User: The target is a glutaredoxin family protein from Alicyclobacillus: MSSNPRVVVYSSPTCSDCNAGKKFLTEHNIDYVDHDVSQQSEADALKKLTGKSIVPTFVINDKILYGFAASREEIEGLLLKSRS

The starting binder is an antibody Fv: VH: DVQLQESGPSLVKPSQTLSLTCSVTGDSVTSDIWSWIRKFPGNRLEYMGFVAEDDYKYYNPSLKSRISITRDTSKNQYYLDLNSVTTEDTATYYCANEPDGYWGQGTLVTVSA VL: DIVLTQSPATLSVTPGNSVSLSCRASQSVLDGLHWYQQKSHESPRLLIKYASELESGIPSRFSGSGSGTDFTLSINSVETEDFGMYFCQQDFHAPETFGGGTKLEIK

Computed backbone of the complex, before any changes:
């Protein structure tokens, strides 16, 4: 059963918005892959993927969302409404 | 050759909505990242937000309850709406294409009773 | 929010001399630091992206260096057209932020 969305987070340990987003995912029991872009190779990979190396960046079912606070409503819609 | 041009009112009363248009030529607003930035008196710049491919948006959390950025691909334009303005929103507003660093000329918006 | 501190606030220089402008970030932004020039009554112009990448069409007398928290914009042999405001901007940590600017003026 692969009804759960694939969630990837690009983040930095010192980014408060990143930590808020990861806390949201954990509190709702949502599995995610975290890429720590404080490492340059990860930042370069994010830049190639999106054209920006801004954190946090969420990739949910191939949708790219920038910032947790800014994108919270859409993240909730993708992750909570799609869970029947 | 990307060109951006801001248009809209130069005077807005407190509590009203500030609405601006950015007209883009030389590129499509459906690709890249299209942003709004403002410069306050005293040269302080504030990044307001952007719209990106697939209509994804980012809003500065300091503005999140008041700001909306939208686009109209048929007109090749994108828009800023800032609700419930106060005199502290007086600034020069710029639209910009971030990957290549093109900015519009800026438009001064004064919020005054 | 990441605070970018630019120094000096004003830099007076005789054309032909070289200058360096400083931008310091309150925490690491890796290479996500960019430099803009804005002359009076003009729109900002991107000079340097990702700390050191010279933007197409910008004279080679401009260069950028640094990473992490300490960044420098250098102008070799300042020309009269270079006078104006210089801003650094970071786009690594949301929200994106700008420095307070350095005014480059004729001595």
């Amino acid at each position: 059963m692969s009804s759960n969305p694939r969630v990837v987070v690009y983040s930095s340990p010192t980014c408060s918005d990143c930590n808020a987003g990861k806390k949201f995912l954990t509190e709702h029991n949502i599995d995610y892959v975290d890429h720590d872009v404080s490492q340059q190779s990860e930042a370069d990979a994010l830049k190639k993927l999106t054209g920006k190396s801004i954190v946090p960046t969420f990739v949910i079912n191939d949708k790219i969302l920038y910032g947790f606070a800014a994108s919270r409503e859409e993240i909730e819609g993708l992750l909570l409404k799609s869970r029947s | 050759d990307v060109q951006l041009q801001e248009s809209g009112p130069s005077l807005v009363k407190p509590s009203q909505t500030l609405s601006l248009t950015c007209s883009v030529t030389g590129d499509s607003v459906t690709s890249d990242i299209w942003s709004w930035i403002r410069k306050f008196p005293g040269n302080r710049l504030e990044y307001m937000g952007f719209v990106a491919e697939d209509d994804y948006k980012y809003y500065n959390p300091s503005l999140k309850s008041r700001i909306s950025i939208t686009r109209d691909t048929s007109k090749n334009q994108y828009y800023l709406d800032l609700n419930s303005v106060t005199t502290e929103d007086t600034a020069t507003y710029y639209c910009a294409n971030e990957p290549d660093g093109y900015w519009g000329q800026g438009t001064l918006v004064t919020v005054s009773a | 929010d990441i605070v970018l501190t630019q120094s000096p606030a004003t830099l007076s220089v005789t054309p032909g001399n070289s200058v360096s402008l400083s931008c310091r970030a309150s925490q690491s932004v890796l290479d996500g630091l960019h430099w803009y020039q804005q002359k009076s009554h003009e729109s900002p112009r991107l000079l340097i992206k990702y700390a050191s990448e010279l933007e197409s069409g910008i004279p080679s007398r401009f260069s950028g260096s640094g990473s992490g928290t300490d960044f420098t914009l250098s102008i070799n042999s300042v020309e009269t057209e270079d006078f104006g405001m210089y801003f650094c901007q970071q786009d690594f940590h949301a929200p994106e932020t700008f420095g307070g600017g350095t005014k480059l003026e004729i001595k």

Where does it sit?

Expert: It covers the target's loop from G51 to V55, with Y66 and A70 on one side and C15, V37 and S38 on the other. Numbering is sequential along each chain; H: and L: mark heavy and light residues, and target residues have no prefix. H:E98, L:D91 and L:E96 form salt bridges with K52, while L:F92 and L:A94 make backbone hydrogen bonds with V55.

All structures and binding outcomes here come from computed predictions, with nothing measured. Each trial is compared with the template, the best design so far.

User: What happens with L:L30F, L:D91S and L:F92W?

Expert: The variant is predicted to bind worse. In the template, L:L30 rests against S38, L:D91 pairs with K52, and L:F92 lies against S12, V37 and V55. The variant cannot be placed reliably, so crowding and lost charge are only possible explanations.

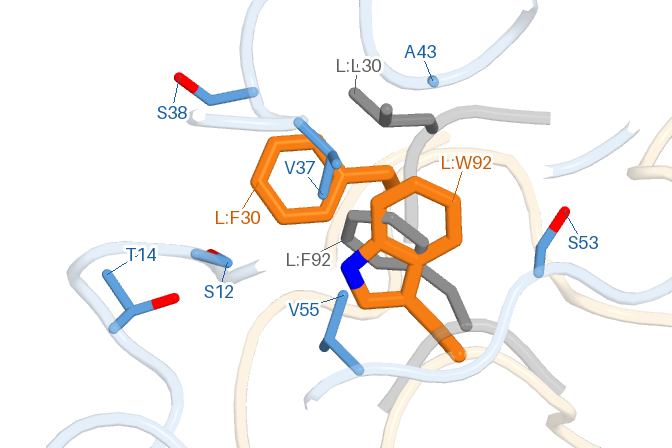
L:F92W and L:L30F near V37, S38 and V55, with old side chains gray, new ones orange and target residues blue. The close-ups each come from a single predicted structure, whose polar contacts are dashed; the description keeps to bonds found in a majority of the models.

User: And H:K57W with H:Y58S, in CDR-H2?

Expert: Predicted binding is about the same, so the template stays. H:W57 only brushes the target, as the lysine does. H:S58 gives up the tyrosine's contact with A70 but stays against Y66 and hydrogen-bonds to its backbone, while H:K64 gains a bond to the A69 backbone. These gains may offset the lost ring.

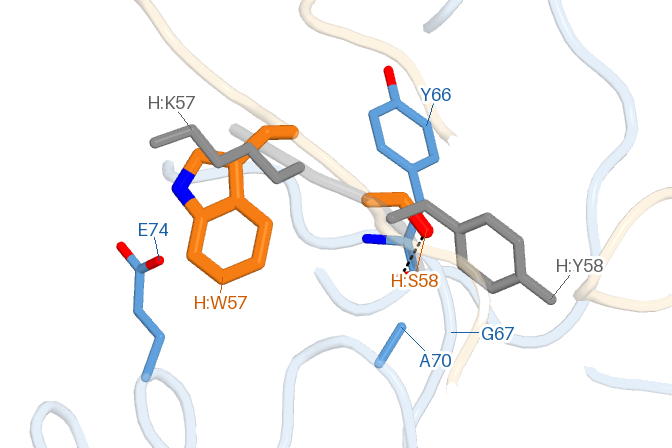
H:Y58S and H:K57W beside Y66, A70 and E74.

User: How about L:D31E with L:F92W?

Expert: This pair is predicted to bind far worse. L:D31 forms a salt bridge with K47 in the template; glutamate keeps the charge but lengthens the side chain. No dependable pose emerges. Both variants with L:W92 share that problem, hinting that tryptophan is too bulky there, though neither isolates it.

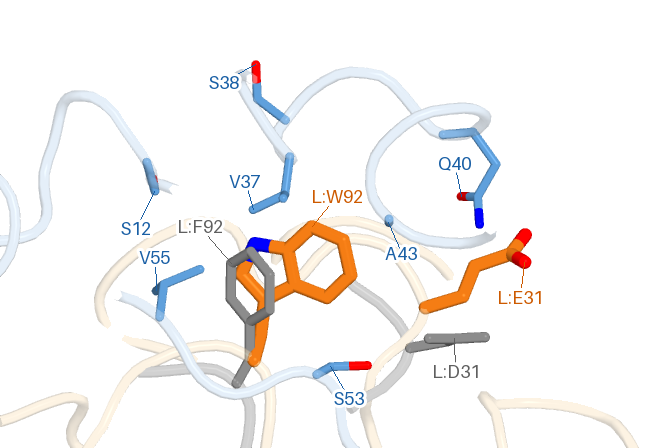
L:F92W and L:D31E near V37, S38 and V55.

User: What about H:Y58K, L:F92E and L:H93Y?

Expert: Far worse binding is predicted, and the pose is uncertain. The swaps put charges where rings meet Y66 and A70, or V37 and V55, and enlarge the residue against C15. Burying charge on such surfaces is usually costly, which may contribute.

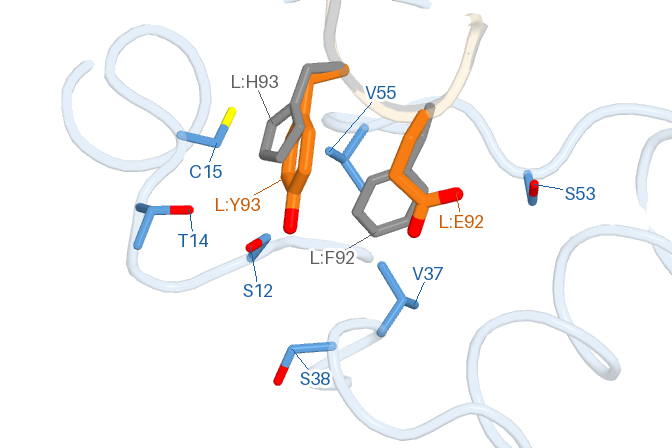
L:F92E and L:H93Y near C15, V37 and V55, with the variant laid onto the template's pose.

User: What do L:Y50Q and L:F92L do?

Expert: Together they are predicted to bind better, and this becomes the template. L:Q50 drops the tyrosine's contact with K47, and the L:D31 salt bridge to K47 also goes. L:L92 leaves S12 and V37 but keeps both its side-chain contact and its backbone bond with V55. These losses don't explain the gain, but they suggest K47 is dispensable.

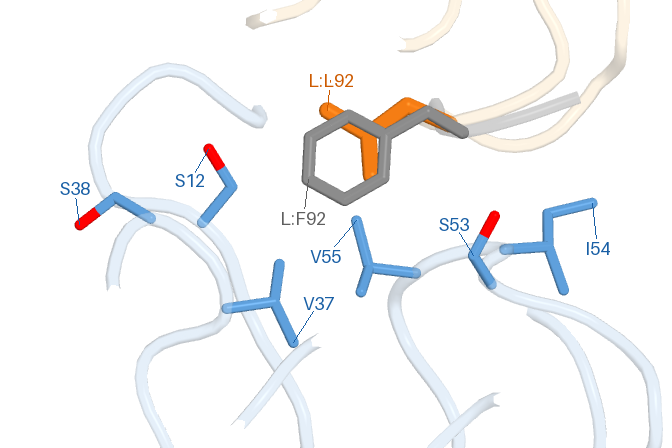
L:F92L beside S12, V37 and V55.

User: And L:D91P with L:L92F?

Expert: The prediction shows little change, so neither is kept. L:D91 only grazes S53 and I54 in this template, and proline is similarly peripheral. L:F92 regains V37 and keeps the V55 backbone bond, so phenylalanine appears tolerable here too.

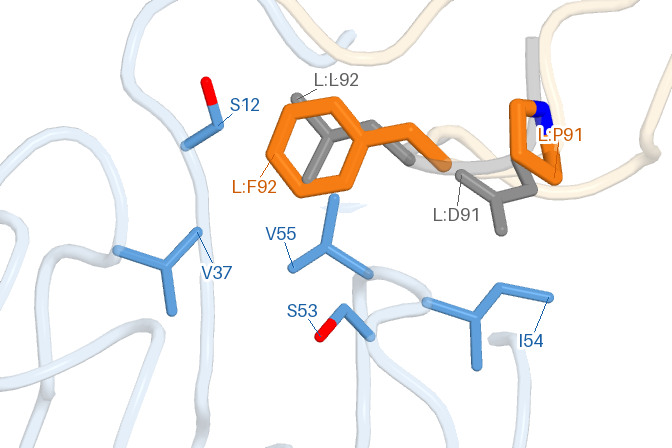
L:L92F and L:D91P near V37, I54 and V55.

User: What comes of L:L92Y with L:H93N?

Expert: They are predicted to bind far worse, with no trustworthy pose. The template's L:H93 hydrogen-bonds to S12 and fits against T14, C15 and V55. Asparagine may not fill that space, or the tyrosine may sit poorly beside V55.

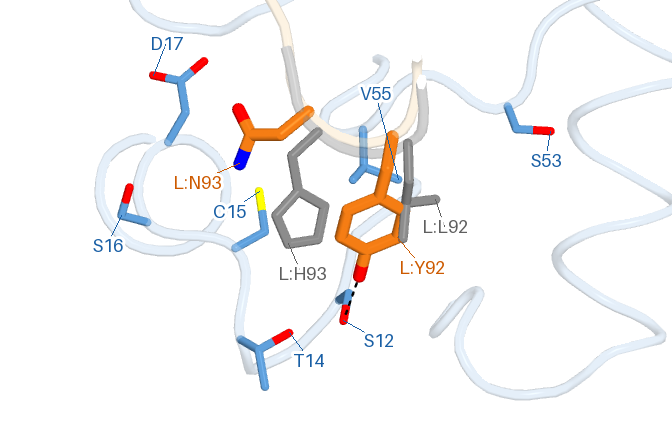
L:L92Y and L:H93N near S12, T14, C15 and V55.

User: How do H:I33L, H:K57S and L:D91N fare?

Expert: Predicted binding is worse. H:I33 in CDR-H1 touches both G51 and K52, whereas leucine reaches only K52. The other two positions remain marginal, and H:Y56 gains a bond to the D62 backbone. A poorer fit at G51 is a plausible cause, though it isn't isolated.

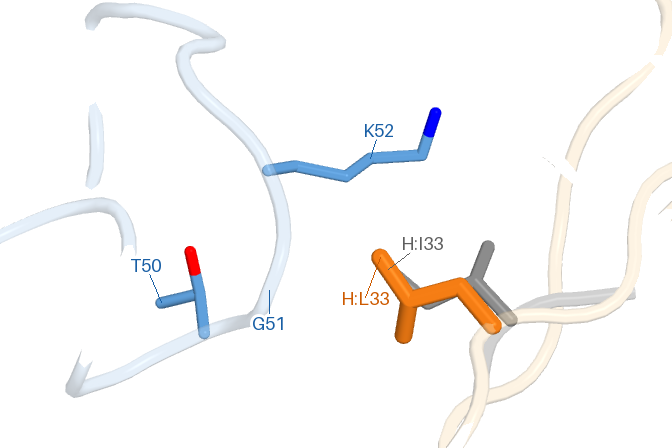
H:I33L beside T50, G51 and K52.

User: What about L:G32D with L:D91V?

Expert: This design is predicted to bind far better and takes over as the template. L:D32 in CDR-L1 hydrogen-bonds to S53, where glycine has no lasting contact. L:V91 still just skims S53 and I54. Elsewhere, H:Y47 bonds to K52, H:Y56 bonds to the D62 backbone, and H:F50 reaches I54 as L:A94 leaves it. Moving the acid may help the target's loop settle, but the swaps share the credit.

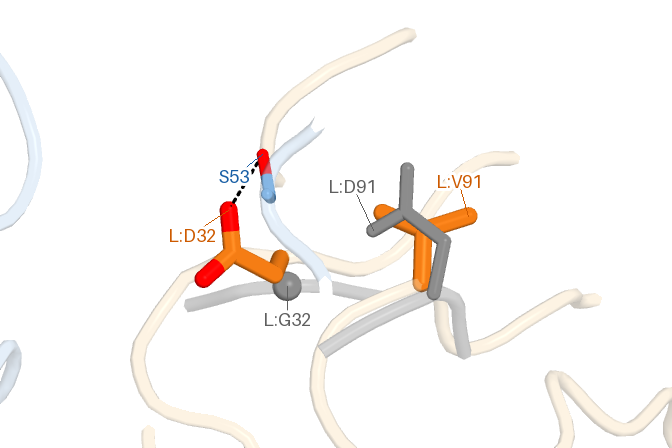
L:D91V and L:G32D beside S53.

User: And H:F50Y with H:Y58V?

Expert: The model predicts worse binding. H:F50 spans K52, I54 and Y66; tyrosine keeps only K52 and bonds to the T50 backbone. H:V58 holds Y66 but loses A70. The pose shifts, L:Q27 finds S16, and L:L30 leaves V37. The new polar bonds apparently fail to make up for the lost packing.

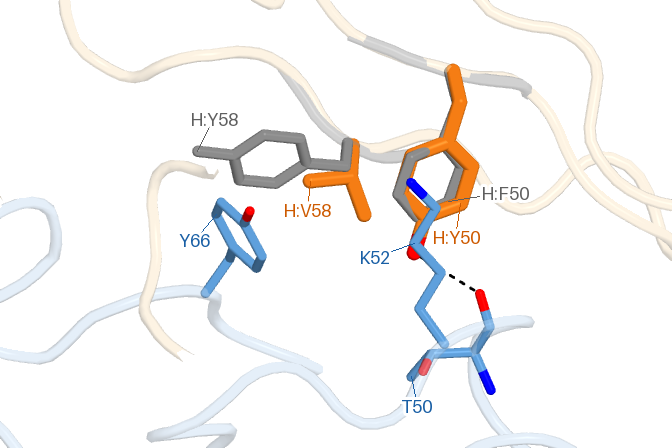
H:F50Y and H:Y58V near T50, K52 and Y66, with the old binder laid onto the new pose.

User: What happens with L:V91I and L:E96D, both in CDR-L3?

Expert: Binding is predicted to be far worse. L:I91 gains a backbone hydrogen bond to S53. L:D96 keeps the K52 salt bridge but lacks glutamate's contact with I54, while H:Y47 loses K52 and H:I33 loses G51. The shorter acid may disturb the arrangement around K52.

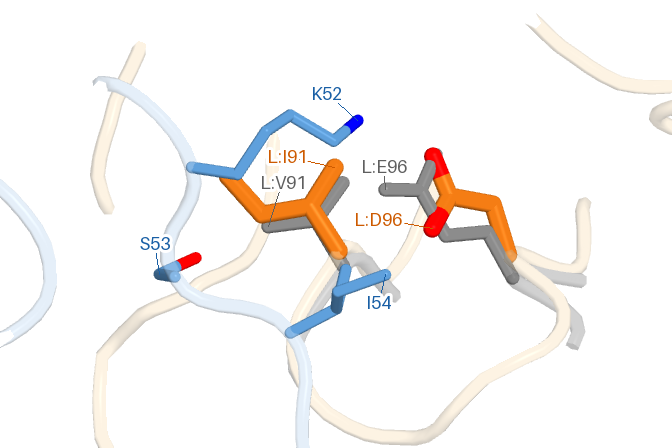
L:E96D and L:V91I beside K52, S53 and I54.

User: How about H:I33V, H:Y56S and L:E55Q?

Expert: The trio is predicted to bind better, making it the new template. H:V33 keeps G51 and K52 with a smaller branched side chain. H:S56 abandons the tyrosine's contacts with D62, K63 and I64 to rest against Y66 and hydrogen-bond to it, and H:Y58 gains I54. L:Q55 stays clear of the target, like the glutamate. Smaller residues may let the heavy chain settle closer.

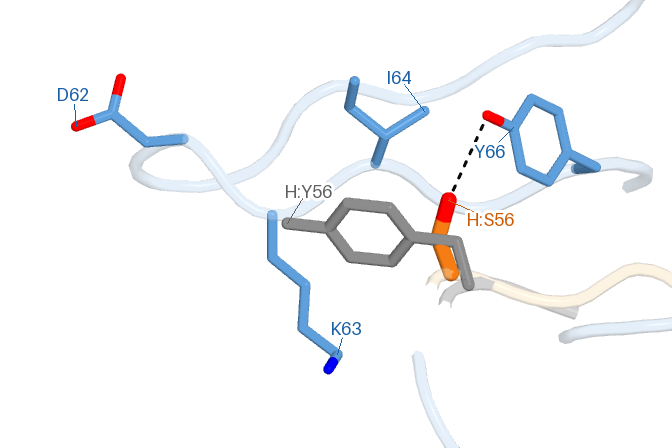
H:Y56S near D62, K63, I64 and Y66.

User: And H:V33E with L:L92Y?

Expert: That combination is predicted to bind far worse. H:E33 adds a salt bridge to K52 but loses G51. L:Y92 keeps the V55 backbone bond while its side chain trades V55 for S12 and V37. H:Y47, H:F50 and H:S56 lose contacts with K52, I54 and Y66 respectively. Another acid may crowd an already well-paired lysine, although tyrosine at L:92 is also suspect.

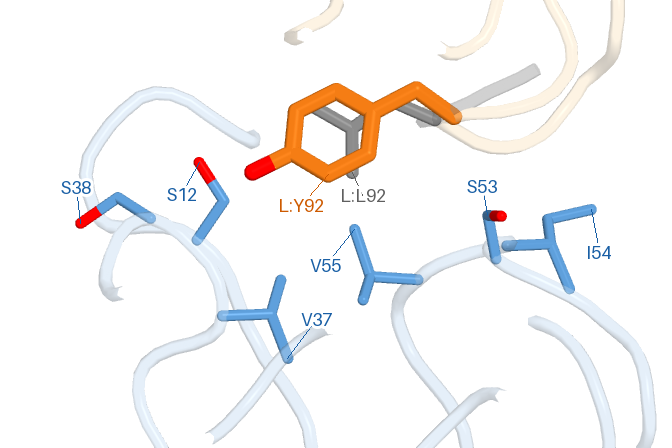
L:L92Y beside S12, V37 and V55.

User: What do H:D54G, L:D32N and L:Q50Y do?

Expert: They leave predicted binding roughly level, and the template stands. H:G54 loses a faint touch on I64. L:D32 only brushes S53 in this template, as does asparagine. L:Y50 lies against K47 and S53, but the heavy chain loses contacts with G51, I54 and Y66, so the changes may cancel.

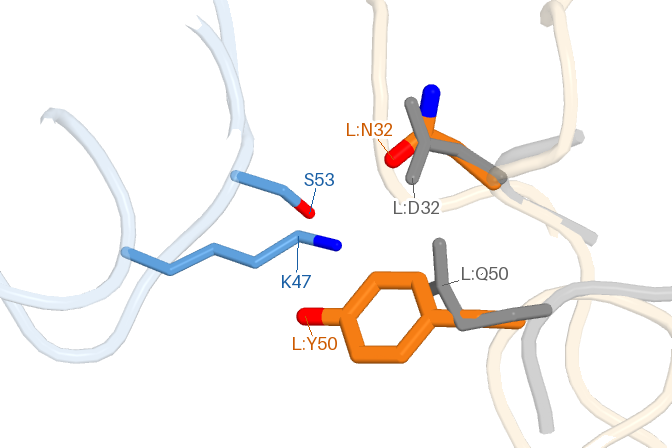
L:Q50Y and L:D32N beside K47 and S53.

User: What about H:V33I, H:F50L and H:Y58D?

Expert: The prediction is far worse binding, without a reliable pose. Isoleucine at H:33 meets G51 and K52 in earlier templates, so suspicion falls on the other swaps. They remove both rings covering I54 and Y66 and put a charge beside that largely nonpolar patch.

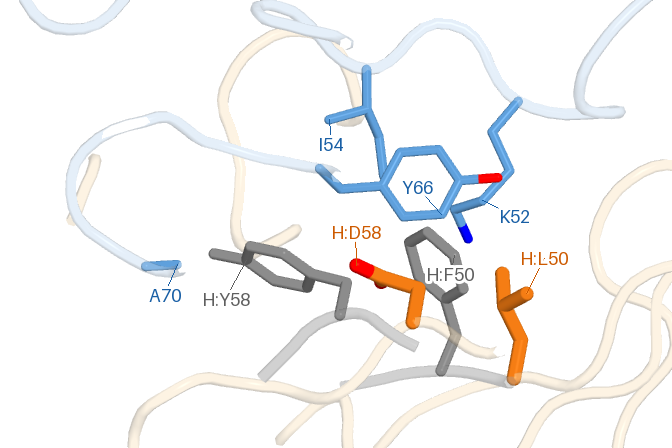
H:Y58D and H:F50L near K52, I54, Y66 and A70.

User: And H:F50Y with H:A52W?

Expert: These are predicted to bind about as well as the template, which stays. H:Y50 again trades I54 and Y66 for a bond to the T50 backbone. Where alanine scarcely reaches the target, H:W52 covers L49, T50 and G51 and bonds to the L49 backbone. That added surface may balance the losses, which include H:Y58's contact with A70.

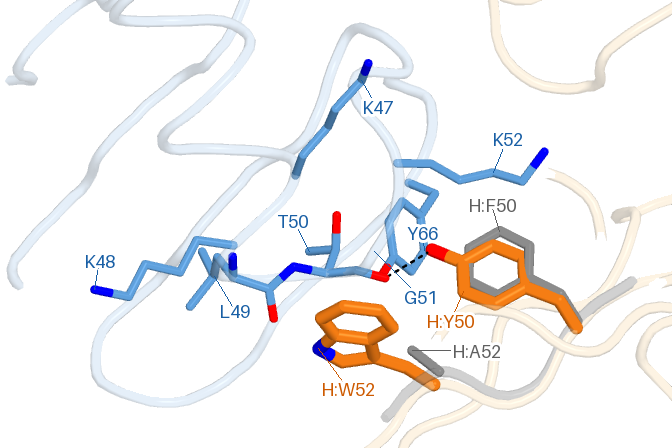
H:F50Y and H:A52W near L49, T50, G51 and K52, with the old binder laid onto the new pose.

User: How do H:V33Y and L:E96D fare?

Expert: They are predicted to bind worse. H:Y33 leaves G51, keeps K52, and hydrogen-bonds to Y66 and the T50 backbone. L:D96 loses the K52 salt bridge and hardly reaches I54, and H:Y47 also lets go of K52. New L:D32 bonds to K47 and S53 seem not to compensate for this weakened center.

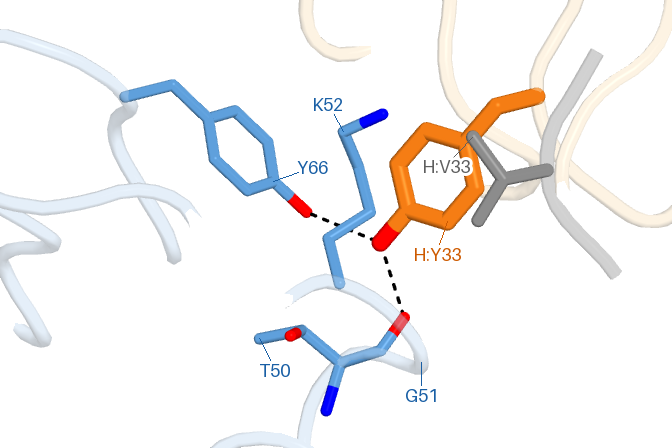
H:V33Y beside T50, G51, K52 and Y66.

User: What comes of H:A52G, L:Q50H and L:E96L?

Expert: Far worse binding is predicted. The first two swaps alter only glancing contacts. L:L96 keeps I54 but cannot form the K52 salt bridge, while H:F50 loses I54 and H:S56 loses its bond to Y66. The missing charge is the likeliest cause.

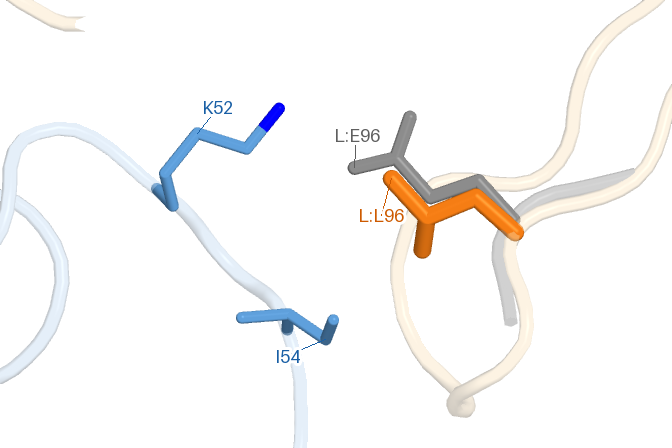
L:E96L beside K52 and I54.

User: Which design is best overall?

Expert: The template carrying H:I33V, H:Y56S, L:G32D, L:Y50Q, L:E55Q, L:D91V and L:F92L is predicted to bind far better than the start, with a confidently modelled interface.

Its sequences are: VH: DVQLQESGPSLVKPSQTLSLTCSVTGDSVTSDVWSWIRKFPGNRLEYMGFVAEDDSKYYNPSLKSRISITRDTSKNQYYLDLNSVTTEDTATYYCANEPDGYWGQGTLVTVSA VL: DIVLTQSPATLSVTPGNSVSLSCRASQSVLDDLHWYQQKSHESPRLLIKQASELQSGIPSRFSGSGSGTDFTLSINSVETEDFGMYFCQQVLHAPETFGGGTKLEIK

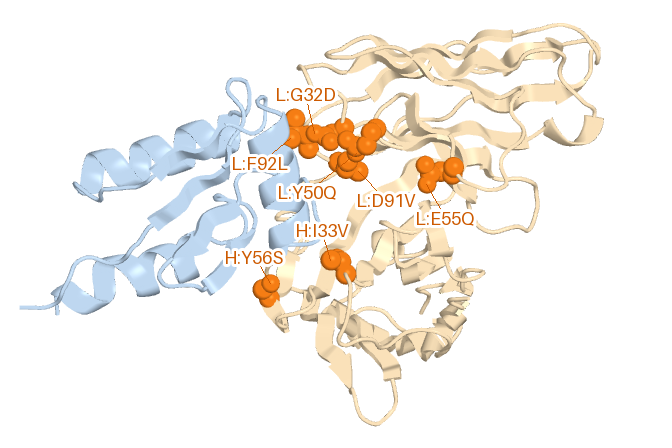
The final complex, with the target pale blue, the binder pale orange and side chains that differ from the start as orange spheres.

User: So what does this target want from a binder?

Expert: The predictions favor surrounding K52 with glutamates at H:98 and L:96, a hydrogen bond from H:Y47, and a small branched residue such as H:V33, which also meets G51. L:E96 offers both charge and reach to I54, and every variant replacing it is predicted to bind worse.

Around I54 and Y66, they favor the rings of H:F50 and H:Y58 with a small polar H:S56. At V55, they favor backbone bonds from L:92 and L:94, leucine or phenylalanine at L:92, and L:H93 alongside against C15. L:D32 with L:V91 brings the largest predicted gain, though only tested as a pair.

They argue against tryptophan or tyrosine at L:92, charges at H:58 or L:92, and giving up central contacts for peripheral ones such as K47. Since every trial combines swaps, these preferences at individual positions remain inferences.